The target is the rubrerythrin diiron-binding domain-containing protein from Tumebacillus.

Target sequence: MYYGAYWPAEYARFMGRPEDVSSAPFTDQTHFLQLVLQAIYNERAAQLLYRDLEVRAETPFQKRQIRHAYDDEVKHERLLNQLYHNLTGQHPQVANPPRKEIPDFQTALRSAFEDELEAVELYRDMYLMTSLTWVRDVMIQLLTDEFEHSTRFSYIRAEL

Starting binder sequence: GFEELKKEVREELDEFLEDIEEAIKEAKEEFGEEGLEEAKKLGDFIFDAFLLQLSQRTTKKIKSTEQGEKMVDIIDEYEEKFDEILK

Predicted structure:
């Protein structure tokens, strides 16, 4: 629905060159850095959740999909730490999230699916805040990984 | 049933890839090589968003873990096709 009705127009809009504000690398760098810290916190939370999900998964196929997502979230945290350090010269100081209680596999998988969609939106917003190519490359990598996780989670959840 | 669902999914994916190929050709003509490279990055976003939307419409019709695995196999196949288009 959303993409089917407006896909060509949205695609044409994204076909523009990076940076409509050519002299400013960020629309709001302070806010962008706050989002990086939030993202690191969220990635750590995802790692905890996916570790628990993998233990609960019934089949080797489900475990492989969840483990792949877990490995990506570890990579994302590393990339976000590097990005923060490259921009600020400092290492980020981010609290460890609490371990989320998981009542059952289906509920936890649904929560993971929703978290992945929120991550896509966050990384897309961050992508749109900057004209720095190397930062945009990191954001694209992160958001596309989160889309892939969401798609695969929807199919491992189906009709268990 | 599930064989018909797979056929419908493949048809949607085929049609989408045709649309993306046309859009890539138009981007190259309008923006040149530098604009094309940025368009390819956004193409990754658009393709993955399409895959997610498709999965949301089809997941309710999956009745077993085996069927889910076969749908992921189709997704993998079309990711490879998409990568070829972006070369």
């Amino acid at each position: 629905m959303y993409y089917g009705a407006y896909w060509p127009a949205e695609y044409a809009r994204f076909m523009g060159r990076p940076e409509d504000v050519s002299s400013a690398p960020f629309t709001d760098q302070t806010h962008f850095l706050q989002l990086v810290l939030q993202a690191i916190y969220n990635e750590r939370a995802a790692q905890l959740l996916y570790r628990d999900l993998e233990v609960r998964a019934e089949t080797p196929f489900q475990k492989r999909q969840i483990r792949h997502a877990y490995d990506d979230e570890v990579k994302h945290e590393r990339l976000l730490n590097q990005l923060y350090h490259n921009l600020t010269g400092q290492h980020p100081q981010v609290a460890n999230p609490p371990r989320k209680e998981i009542p059952d596999f289906q509920t936890a998988l649904r929560s993971a699916f929703e978290d992945e969609l929120e991550a896509v939106e966050l990384y897309r917003d961050m992508y749109l805040m900057t004209s720095l190519t190397w930062v945009r490359d990191v954001m694209i990598q992160l958001l596309t990984d989160e889309f892939e996780h969401s798609t695969r989670f929807s199919y491992i959840r189906a009709e268990l | 049933g599930f064989e018909e669902l797979k056929k419908e999914v493949r048809e949607e994916l085929d049609e989408f890839l045709e649309d993306i190929e046309e859009a890539i050709k138009e981007a190259k003509e309008e923006f040149g090589e530098e604009g094309l490279e940025e368009a390819k990055k956004l193409g990754d976003f658009i393709f993955d968003a399409f895959l997610l939307q498709l999965s949301q419409r089809t997941t309710k019709k999956i009745k077993s873990t085996e069927q889910g695995e076969k749908m992921v196999d189709i997704i993998d196949e079309y990711e490879e096709k998409f990568d070829e288009i972006l070369k």

All structures and binding changes described here are computational predictions, not experimental observations.

The first design combines L to F at position 52, in the binder's second helix, with M to I at position 71, in its third. Computed binding goes down. F52 keeps the leucine's contacts with target F113, L117, F147 and S150 and its backbone hydrogen bond to T151, while I71 still meets target Y155. However, binder S55 and T59 both lose hydrogen bonds to target S154, with T59 resting against Y155 and A158 instead. Those bonds may account for the loss, though this design cannot separate the two substitutions.

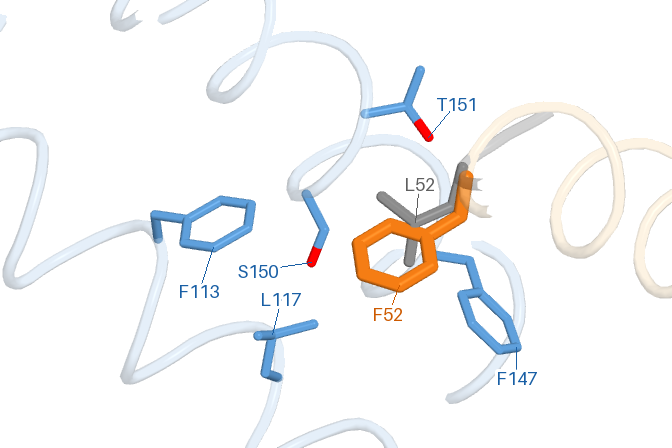
L to F at position 52, with the old side chain in gray, the new one in orange, and target F113, L117, F147, S150 and T151 in blue. These views use one predicted model apiece and draw its polar contacts as dashes; the text follows the consensus of the predictions, so the two can differ.

With M to I at position 71 alone, computed binding goes down sharply from the start. The methionine lies against target Y155, but the variant cannot be placed reliably, so its contacts are unknown. A stiffer, beta-branched side chain may fit that ring less well. Why the loss is milder alongside F52 is unclear.

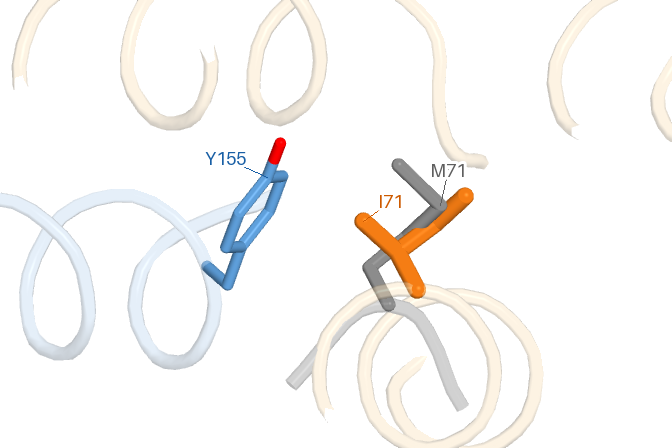
M to I at position 71 beside target Y155, with the variant overlaid on the earlier design's pose.

Substituting D to W at position 76, in helix 3, sends computed binding far down. The aspartate forms a salt bridge with target R152, which a bulky, neutral indole cannot replace. That is a plausible cause, although again no trustworthy bound arrangement emerges.

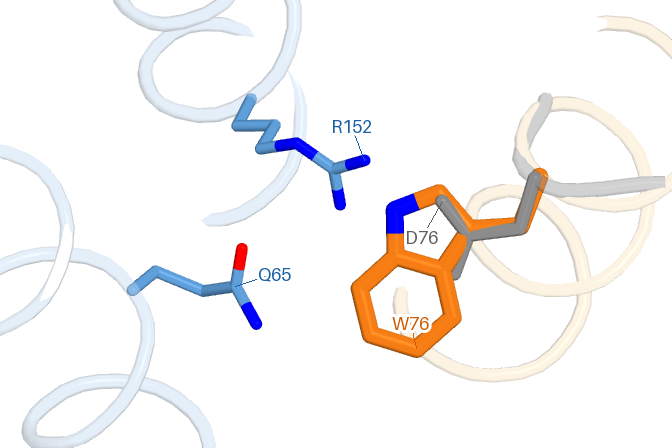
D to W at position 76 near target Q65 and R152, with the variant overlaid on the earlier design's pose.

Next is D to K at position 48, in helix 2, and computed binding goes up. The aspartate touches target F147, whereas the lysine reaches both F147 and T144, and binder F45 also picks up T144. Lysine's longer hydrocarbon stem probably covers this surface better, and its positive charge should suit the nearby target E148. This becomes the working design.

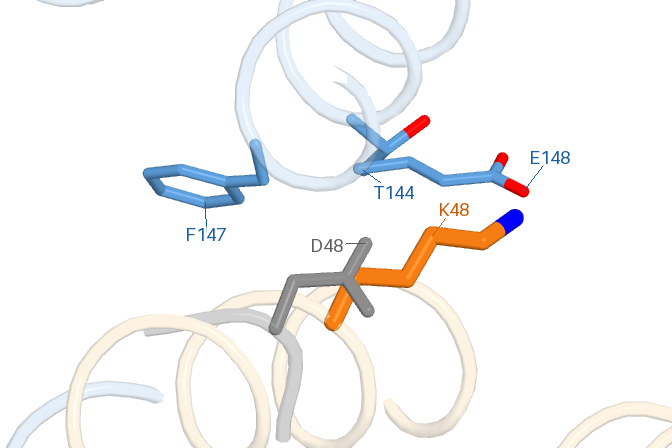
D to K at position 48, shown with target T144, F147 and E148.

On that background, E to I at position 69, in helix 3, takes computed binding down a long way. The glutamate leans on target F61 and hydrogen bonds to target T59, and isoleucine keeps only the F61 contact. Elsewhere, binder F16 gains target Y3 while binder F45 loses target Y11. The likely lesson is that hydrophobic contact alone does not replace what glutamate's polar end supplies.

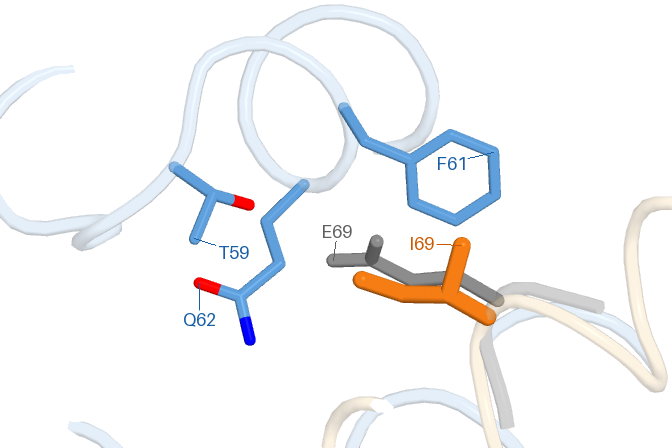
E to I at position 69, shown with target T59, F61 and Q62.

Another design pairs F to L at position 16, in helix 1, with D to L at position 44, in helix 2. Computed binding goes up. L16 gives up the phenylalanine's contact with target P8 and finds no lasting partner, while L44 settles against target T144, which the aspartate only grazes. Binder K48 gains a salt bridge to target E148, and binder L52 gains contact with target F113. In exchange, binder F45 lets go of target T144, and binder E69 loses its hydrogen bond to target T59, so that bond is evidently not essential.

Replacing a carboxylate with a nonpolar group beside T144 is an appealing explanation, but neither substitution is tested alone. Both join K48 in the working design.

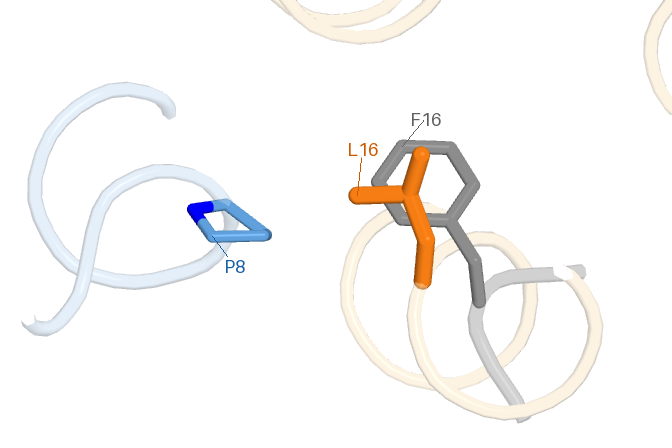
F to L at position 16, shown with target P8.

When A to I at position 49 comes with Q to S at position 56, both in helix 2, computed binding goes down steeply. Isoleucine touches target F147 just as alanine does, but the short serine loses the glutamine's contact with target F113. The cause could be that lost reach, an awkward fit of the branched isoleucine, or both.

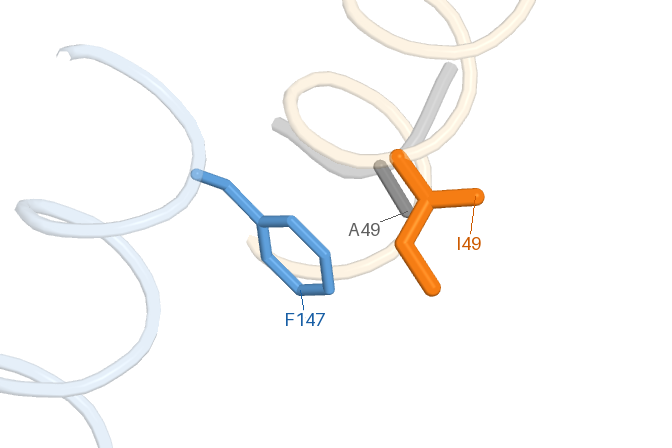
A to I at position 49, shown with target F147.

F to I at position 45, in helix 2, moves computed binding up. The phenylalanine sits against target L143 and F147. With isoleucine the binder shifts on the target, and the side chain meets F14, M15 and I140 instead. Both residues are hydrophobic, so the gain probably comes from shape, with the smaller one allowing a different seating. I45 is carried forward in the working design.

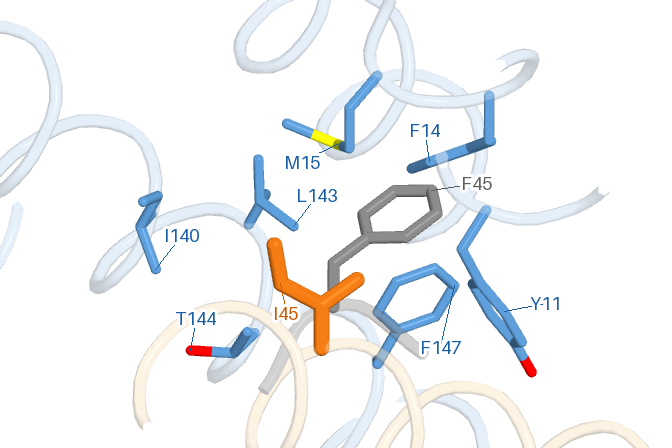
F to I at position 45 among target Y11, F14, M15, I140, L143, T144 and F147.

With I to R at position 45, computed binding goes down heavily. The binder shifts again, and arginine trades target F14, M15 and I140 for L143. Binder L42 and I75 gain contacts with target W7 and T151 respectively, and binder E69 regains its hydrogen bond to target T59. Apparently these cannot pay for placing a charge in a hydrophobic patch.

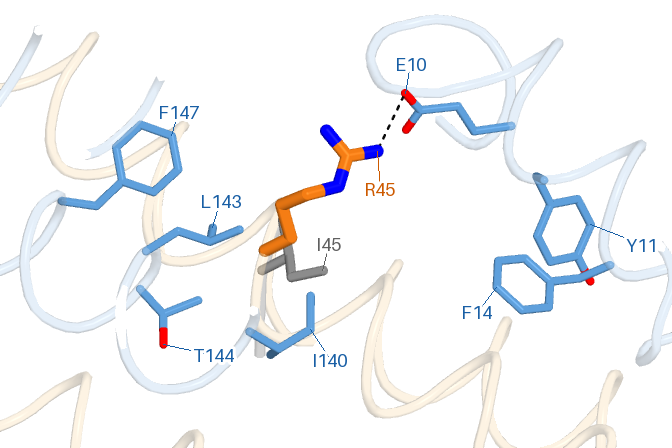
I to R at position 45 among target E10, Y11, F14, I140, L143, T144 and F147.

In helix 1, D to I at position 19 leaves computed binding about where it was. The aspartate touches target Y3, while the isoleucine has no consistent contact, which suggests that this interaction contributes little. The working design keeps D19.

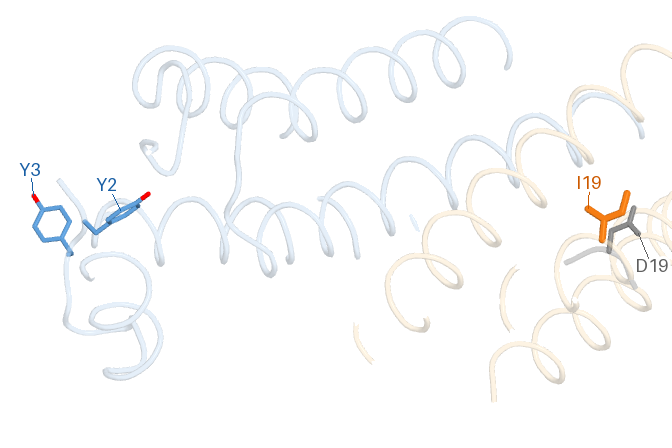
D to I at position 19, shown with target Y2 and Y3.

I to N at position 45 brings computed binding far down. Asparagine loses the packing with target F14, M15 and I140 and only skims L143, T144 and F147, although binder E38 gains contact with target M15. Since asparagine is close to isoleucine in size, the result points to a need for nonpolar character here.

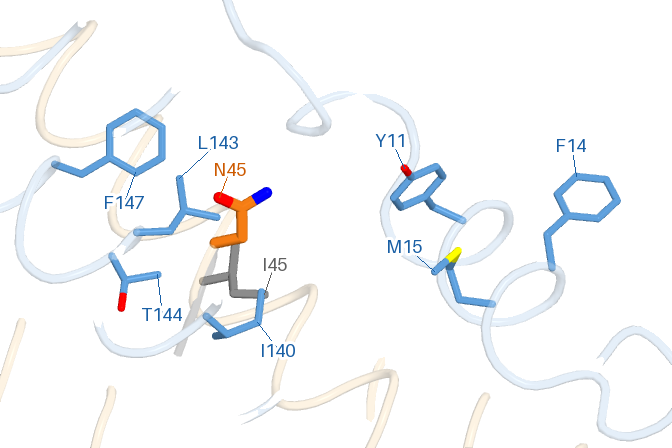
I to N at position 45 among target Y11, F14, M15, I140, L143, T144 and F147.

After T to V at position 58, in helix 2, computed binding is essentially unchanged. Valine has a methyl where threonine has a hydroxyl, so a hydrogen bond to target Y155 becomes a nonpolar contact with the same residue. Binder S55, Q56 and I75 also lose packing against target T151, F113 and Y155 respectively. The new contact may offset these losses, or they may matter little. T58 stays.

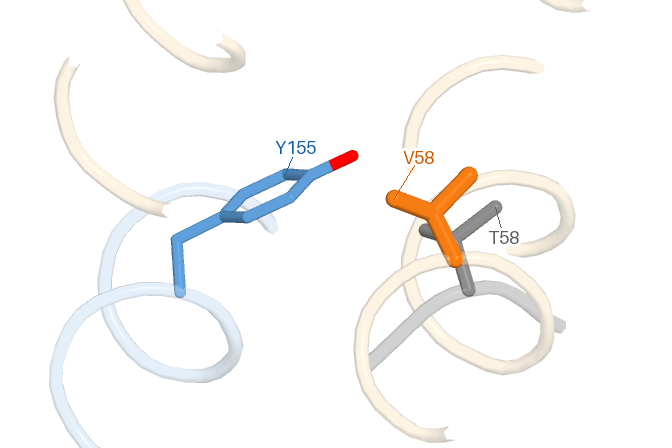
T to V at position 58, shown with target Y155.

I to L at position 20, in helix 1, makes no real difference to computed binding. Isoleucine rests against target W7, and leucine does not hold that contact. As at position 19, the interaction seems dispensable, and the substitution is not kept.

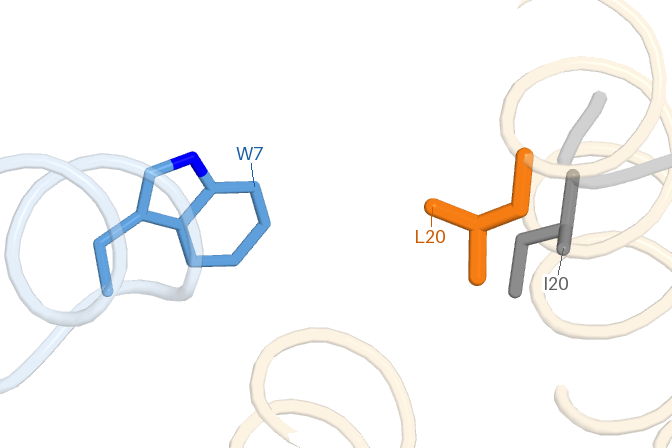
I to L at position 20, shown with target W7.

For K to I at position 41, in helix 2, computed binding goes down. The lysine does two jobs, lying along target I140 and forming a salt bridge with target D137. Isoleucine does only the first, so the missing charge pair is the likely cost.

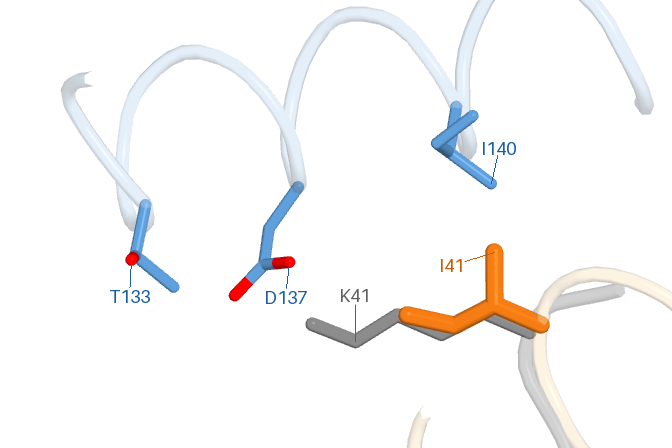
K to I at position 41, shown with target T133, D137 and I140.

With A to W at position 49, computed binding holds roughly level. Tryptophan keeps the alanine's contact with target F147 and adds target E10, while binder I45 gains target Y11. The extra contact brings no clear benefit, so A49 stays. There does seem to be room for a large residue, which argues against bulk alone explaining the earlier I49 and S56 result, though that design still had F45.

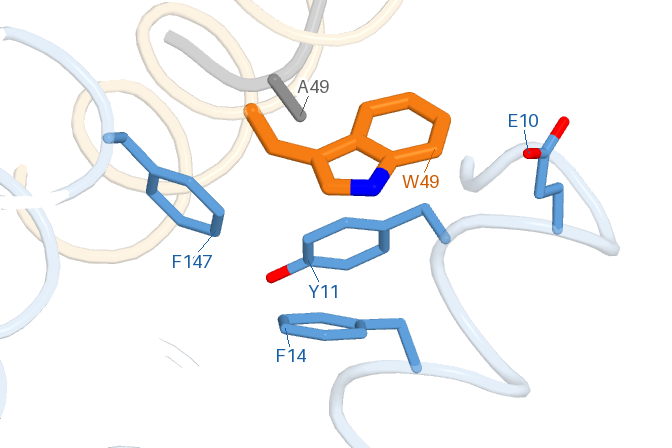
A to W at position 49, shown with target E10, Y11, F14 and F147.

The best design overall carries F to L at position 16, D to L at position 44, F to I at position 45 and D to K at position 48. Its computed binding is far above that of the start, and its interface is predicted with confidence.

Final binder sequence: GFEELKKEVREELDELLEDIEEAIKEAKEEFGEEGLEEAKKLGLIIFKAFLLQLSQRTTKKIKSTEQGEKMVDIIDEYEEKFDEILK

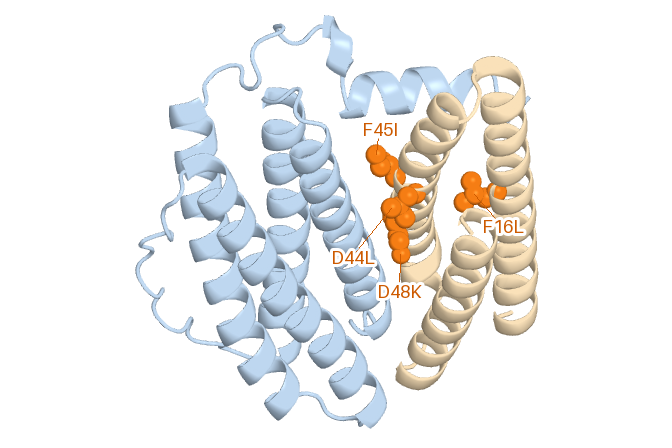
The whole final complex, with the target in pale blue, the binder in pale orange and the side chains that differ from the start as orange spheres.

Against this target, the predictions favor a largely nonpolar face on helix 2, supported by matching charges. Binder position 45 does best with a compact hydrophobic residue, isoleucine among those tried, against target F14, M15 and I140. Lysines at 41 and 48 combine packing with salt bridges to target D137 and E148. Binder L44 covers target T144, though its benefit is seen only together with L16, and binder L52 lies against target F113, F147 and S150. On helix 3, the predictions favor keeping glutamate at 69 beside target F61, methionine at 71 against target Y155 and aspartate at 76 paired with target R152.

They disfavor a charged or polar residue at 45, hydrophobic replacements for binder K41, E69 or D76, isoleucine at 71, and the combination of I49 with S56. Positions 19, 20 and 58 tolerate the substitutions tried, as 49 tolerates tryptophan, but none of these offers a predicted gain.